Designing a minibinder against adenain

The target is adenain: MNGNQIHFILSRDSTTSPFFKGVYASDKIPFIKEKKYAFVVNSDESSEPGSHWLAFYCENGCIEFFDSFGNPPDFYDSRFHEITLRYPSVCWNSTPLQNLTSNVCGMYCIYFILKRCQGNSLYSIVNNLVHCKTNDFRL

The starting binder is: MNYELMKLKENRYLVQYDDGTFVYLYLDDDDDAEPEIFKPDSDEPVYDEELTEEVLEIVREAR

Modelled complex:
């Protein structure tokens, strides 16, 4: 899944389009003044091919970082941690949700943003994904 | 081919296959369907009747 495909979905869905700002390289994240927003970011800068999709969601002075691998924001580009310093409250998921060999990180970012814009909490979203995440292999 | 299915919201589904092909699907209780198929190397949706029929069966069985 590429950035244009992610943008196509999240900019057109009636649940996410009011709050979705775009898809950005790690060096191209705009300053956002709105109190409620979401965006998708690549772990790579614009000069690189892109490797992993990540999501930010902000509401009520809380910035949330979503990584389907479960890494914190300071694991990646230093700009991700820097964004979190602008807010009094910061949350992220620490639970890995996908296999490292899987290419579904864009799918998880879409799911997170959509469920979060519907009013589901970060914890509830992650818990549902963990509960359902034996893939099709509930083995 | 293996796939992962997510229900995004009421009547809205995402199905992604191992090859990176995915389907952004609207499907309601009246069986009205609006599939949008994305291949790994395409920004625009494509038409694929066989894949559309497969995805509709997957989603109907899951809901």
């Amino acid at each position: 899944m590429n950035g244009n495909q992610i943008h196509f979905i999240l900019s057109r869905d009636s649940t996410t389009s009011p709050f979705f700002k775009g898809v950005y390289a790690s060096d191209k994240i705009p300053f956002i003044k709105e109190k409620k927003y979401a965006f998708v970011v690549n772990s790579d800068e614009s000069s690189e091919p892109g490797s992993h999709w990540l999501a930010f969601y902000c509401e009520n002075g809380c910035i949330e970082f979503f990584d389907s691998f479960g890494n914190p924001p300071d694991f990646y580009d230093s700009r991700f941690h820097e964004i979190t310093l602008r807010y009094p409250s910061v949350c992220w998921n620490s639970t890995p949700l996908q296999n490292l060999t899987s290419n579904v990180c864009g799918m998880y970012c879409i799911y997170f943003i959509l469920k979060r814009c519907q009013g589901n909490s970060l914890y509830s979203i992650v818990n549902n994904l963990v509960h359902c995440k034996t893939n099709d292999f509930r083995l | 081919m293996n796939y992962e299915l997510m229900k995004l919201k009421e009547n809205r589904y995402l199905v992604q296959y191992d090859d990176g092909t995915f389907v952004y699907l609207y499907l309601d209780d009246d069986d009205d369907a609006e599939p949008e198929i994305f291949k790994p190397d395409s920004d625009e949706p494509v038409y694929d009747e066989e894949l559309t029929e497969e995805v509709l069966e997957i989603v109907r069985e899951a809901r």

All structures here are computed, and every change in binding is a prediction rather than a measurement.

Q: With the starting binder as the parent, what does N2->M/L8->W/G20->Y do?

A: Predicted binding is greatly reduced. On the binder's first strand, W8 gives up leucine's contact with target I110 and spreads over target D13, Y111, L114 and K115. Binder M2 settles against target F137, Y20 hardly reaches the target, and Q16 loses a hydrogen bond to target N103. Tryptophan may be too bulky here, but the replacements cannot be judged separately.

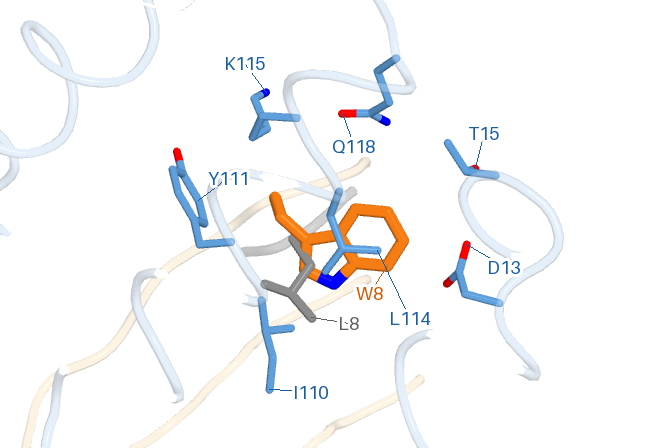
L8->W is shown near target I110, Y111, L114 and K115, with the old side chain gray, the new one orange and target residues blue. Here and below, any dashes link polar atoms that lie close in one sampled model; the discussion ignores those that don't recur across predictions.

Q: What happens when the first strand receives E4->Y/L8->F/K9->F?

A: This step is predicted to weaken binding sharply. Binder Y4 adds target V104 and F137 to its contact with M107, but F8 loses target I110 and the backbone hydrogen bond to K115. Binder F9 cannot keep lysine's salt bridge to target D13 or hydrogen bond to T15, although binder R12 takes over both. Any of the new rings could be responsible.

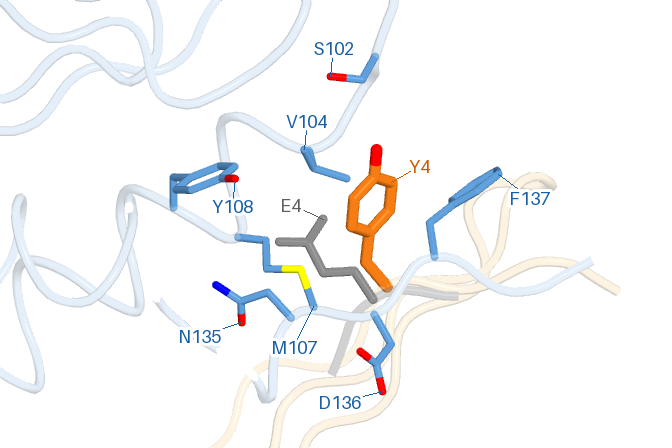
E4->Y is shown with target V104, M107 and F137.

Q: How does the loop replacement P45->E fare?

A: Predicted binding is essentially unchanged, and the parent stays. The binder's proline rests against target F8, whereas glutamate finds no lasting partner. That nonpolar contact at the edge of the site appears dispensable.

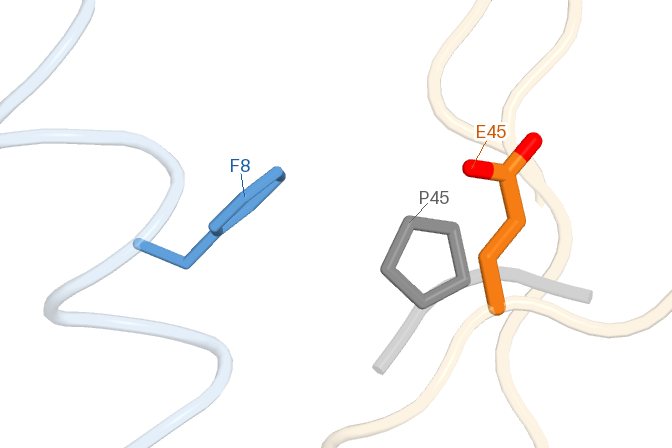
P45->E is shown beside target F8.

Q: What about V15->E, on the second strand?

A: Predicted binding falls steeply. Both side chains only graze target M107, so direct contacts explain little. The binder shifts, with its E4, M6 and L8 losing target M107, Y108 and I110, respectively, despite new contacts from its R12 and L14. Valine suits a strand and may support the binder's fold in a way that charged glutamate cannot.

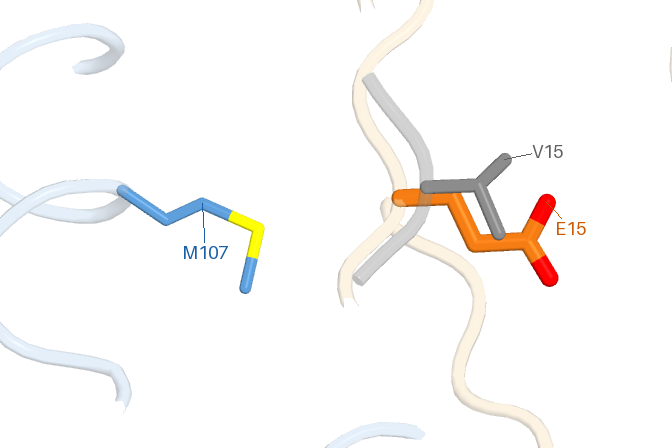
V15->E is shown near target M107.

Q: What does the neighboring replacement Q16->L do?

A: It is predicted to weaken binding. Leucine keeps glutamine's contacts with target V104 and M107 but cannot make its hydrogen bonds to target N103. New contacts between the first strand and the target's C-terminal tail do not compensate, suggesting that the polar link matters.

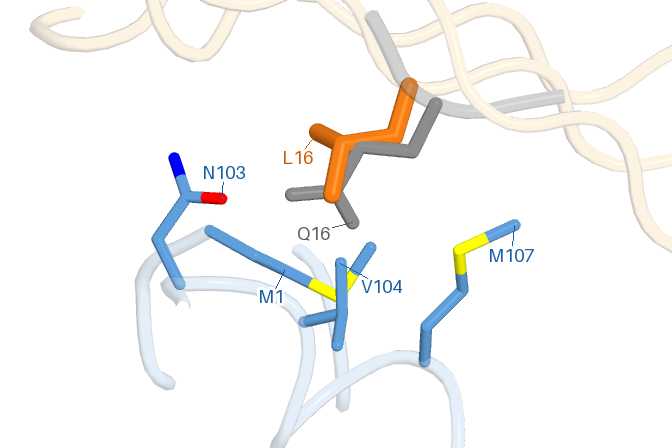
Q16->L is shown with target N103, V104 and M107.

Q: What follows from Y24->K, on the third strand?

A: Predicted binding is severely reduced, and the binder has no reliable placement on the target. The parent's tyrosine lays its ring against target I9 and hydrogen-bonds to target D13. Lysine could in principle pair with that aspartate, but it probably cannot stand in for the rigid, largely nonpolar ring.

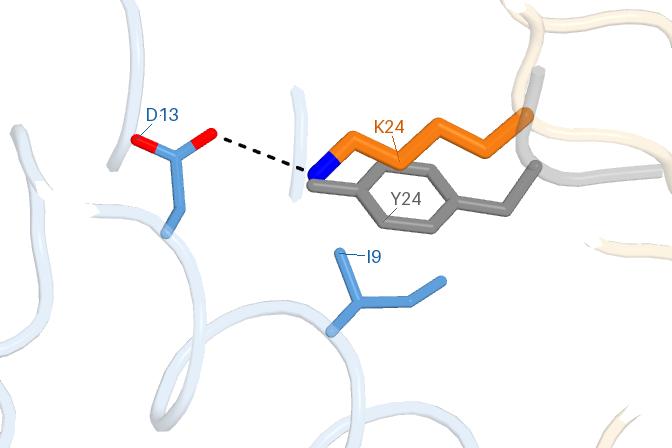
The site of Y24->K is shown with target I9 and D13.

Q: How does Q16->Y compare with the parent?

A: Predicted binding stays about level, so glutamine is retained. Tyrosine hydrogen-bonds to the backbone of target M1 and N103 and lies against both, as well as V104 and M107. Given the leucine result, a hydrogen bond toward target N103 seems more valuable than extra surface.

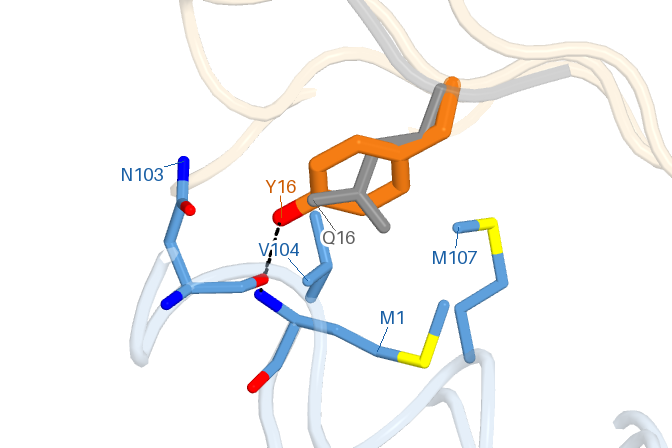
Q16->Y is shown with target M1, N103, V104 and M107.

Q: What is the effect of F22->L, on the third strand?

A: Predicted binding is improved, and this design becomes the parent. Leucine keeps target M1 and Q5 but lets go of I9. Binder E36 also loses its salt bridge to target R12, K39 its backbone hydrogen bond to target Q5, and Q16 its contact with target V104. These losses do not explain the gain, though a smaller nonpolar side chain may sit more comfortably beside the target's first helix.

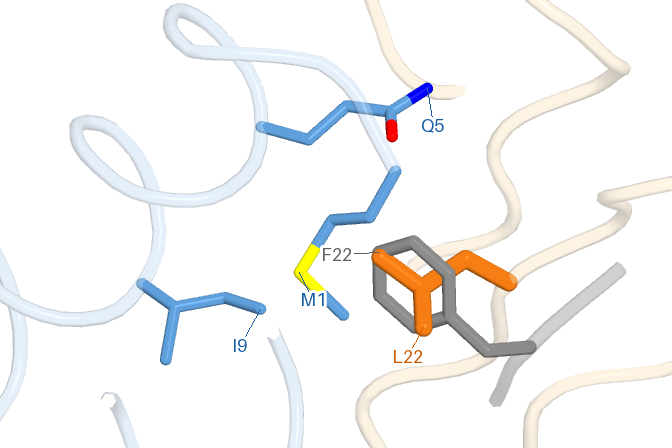
F22->L is shown with target M1, Q5 and I9.

Q: What does L5->M/L14->F/L22->Q do to this parent?

A: It is predicted to weaken binding drastically, leaving no trustworthy arrangement of the complex. In the parent, L14 meets target M107 and I110, L22 meets target M1 and Q5, and L5 only brushes target F137. Crowding at binder position 14 or polarity at 22 could be the cause, but neither is tested alone.

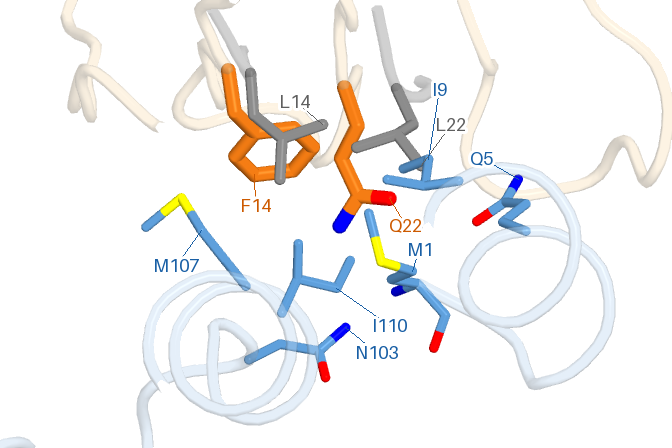
The sites of L14->F/L22->Q are shown with target M1, Q5, M107 and I110.

Q: And L22->Y by itself?

A: Predicted binding drops a long way. Tyrosine keeps target M1 and Q5, regains I9 and hydrogen-bonds to the Q5 backbone. The bonds from binder E36 and K39 return too, while P45 leaves target F8. The contacts do not account for the drop, but since leucine also outperforms phenylalanine, this position seems to prefer a compact nonpolar group to a ring.

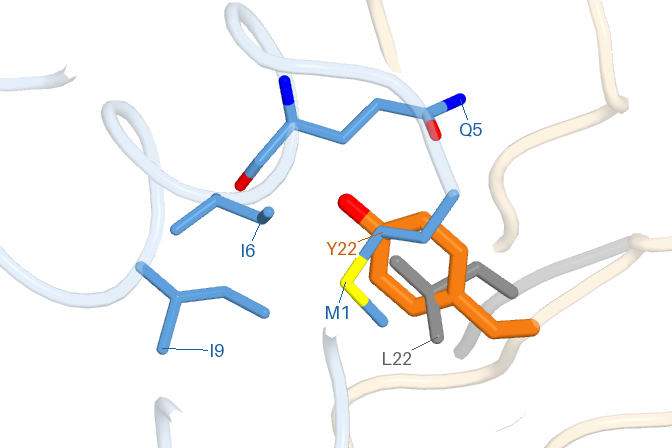
L22->Y is shown with target M1, Q5 and I9.

Q: What comes of L8->I/E36->Y/F38->H?

A: A large reduction in binding is predicted. Binder I8 trades target I110 for L114, and neighboring K9 loses its hold on target D13, T15 and L114. On the fourth strand, Y36 and H38 both keep target F8, and H38 adds target N4 and a backbone hydrogen bond to Q5. The lost salt bridge or the more polar ring at binder position 38 may contribute.

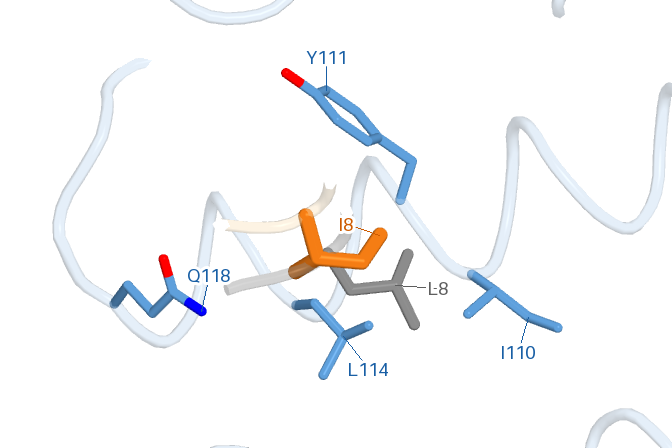
L8->I is shown with target I110, Y111 and L114.

Q: How does E4->Q/L8->E/L22->Q turn out?

A: Predicted binding is much reduced, and no dependable binding position emerges. Glutamate replaces the leucine lying against target I110 and Y111, and glutamine replaces the one beside target M1. Making both polar plausibly removes hydrophobic support. The part played by binder position 4, near target V104, M107 and F137, cannot be separated out.

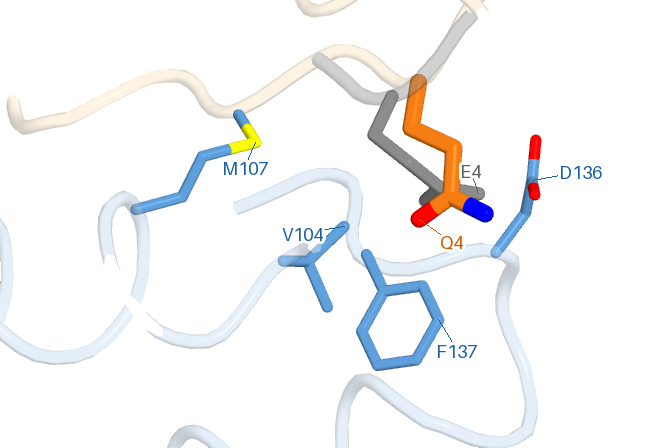
E4->Q is shown near target V104, M107 and F137, with the variant laid onto the parent's pose.

Q: What does D18->L/F38->Y/D43->E change?

A: The step is predicted to weaken binding. Binder position 18 stays clear of the target. Binder Y38 keeps target F8 but meets Q5 through a backbone hydrogen bond instead of packing. Binder E43 loses aspartate's hydrogen bonds to target N2 and N4, and S42 loses its bond to target Q5. The longer acid may fit this polar cluster poorly, though it is not isolated.

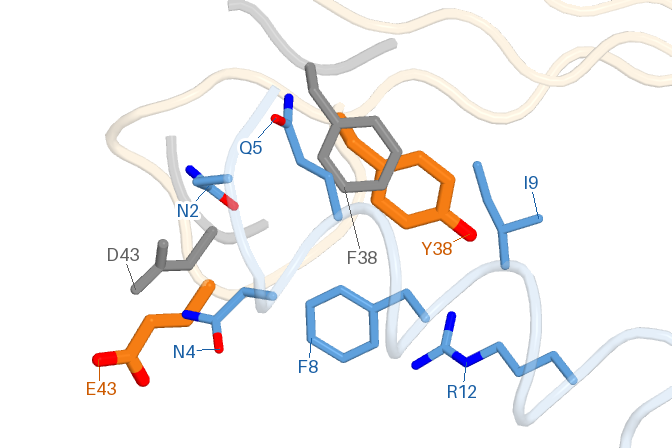
F38->Y/D43->E is shown with target N2, N4, Q5 and F8.

Q: What is the result of E4->F/L8->V/S42->G?

A: This combination is predicted to strengthen binding and becomes the parent. Binder F4 keeps target V104 and M107 and exchanges F137 for Y108 and D136, putting a ring on a mostly hydrophobic patch. Binder V8 sits against target Y111 and L114, with its backbone hydrogen bond moving from target K115 to Q118. Binder G42 keeps a backbone bond to target Q5, and F38 gains target I9. Better nonpolar fit is a reasonable explanation, but no single replacement can claim the credit.

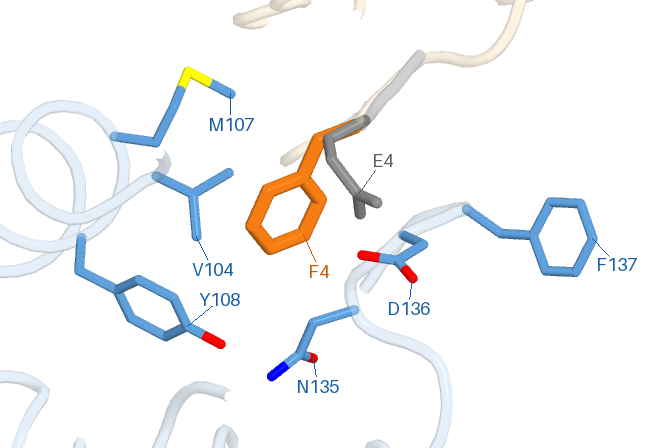
E4->F is shown with target V104, M107, Y108 and D136.

Q: What does Y3->K/Q16->V/F38->H do?

A: Predicted binding is heavily reduced. Binder K3 gains a backbone pairing with target L139, but V16 loses the hydrogen bond to target N103 and H38 loses target I9. Binder G42 and D43 also drop hydrogen bonds to target Q5 and N2, respectively. The valine result agrees with that for leucine at position 16, although the other replacements may share the blame.

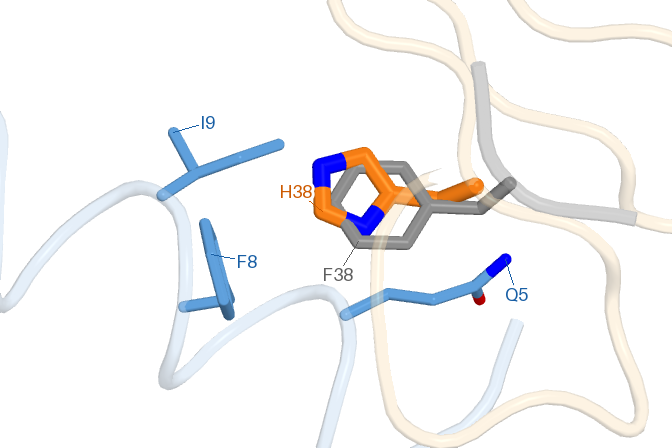
F38->H is shown with target Q5, F8 and I9.

Q: What happens with L5->A, on the first strand?

A: Predicted binding is about the same, and the parent is kept. Leucine touches target R138 and pairs backbone to backbone with F137, while alanine only skims F137. Binder F4 also loses target D136. These contacts with the target's tail appear to add little.

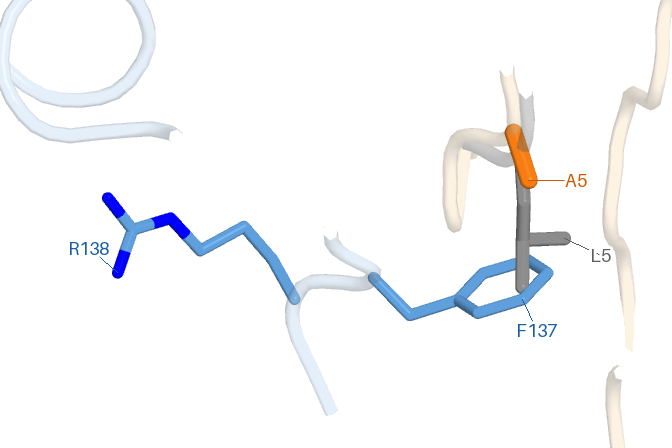
L5->A is shown with target F137 and R138.

The best design carries E4->F/L8->V/F22->L/S42->G and is predicted to bind far more strongly than the starting binder, with a confidently modelled interface.

Its sequence is: MNYFLMKVKENRYLVQYDDGTLVYLYLDDDDDAEPEIFKPDGDEPVYDEELTEEVLEIVREAR

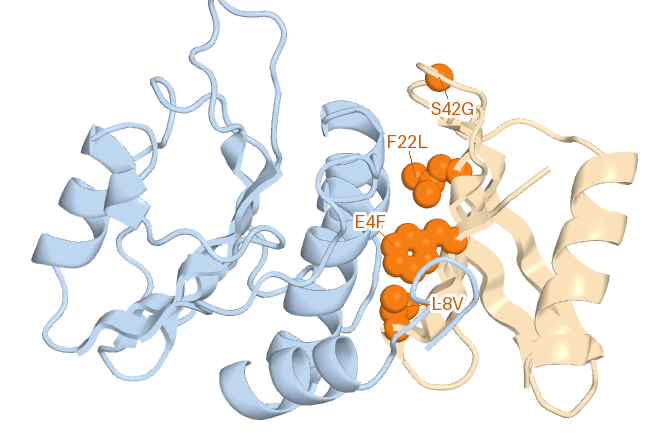
The whole final complex is shown with the target pale blue, the binder pale orange and the side chains that differ from the start as orange spheres.

The predictions favor a nonpolar face made of binder F4, M6, V8 and L14, covering the target surface from V104 to L114. Beside the target's first helix, they favor compact leucine at binder position 22, tyrosine at 24 to meet target I9 and D13, and, less certainly, phenylalanine at 38. Around these, the favored design has a hydrogen-bonding side chain at 16 for target N103, lysine at 9 for target D13 and T15, and a loop with G42 and D43 against target N2, N4 and Q5. Binder positions 5 and 45 tolerate the replacements tried.

The predictions argue against rings at binder position 22, leucine at 16, lysine at 24 and glutamate at 15, even though that position hardly meets the target. Large or charged residues at 8 and polar ones at 22 are also suspect, but appear only in combinations. On this target, additional contacts do not by themselves mean better predicted binding.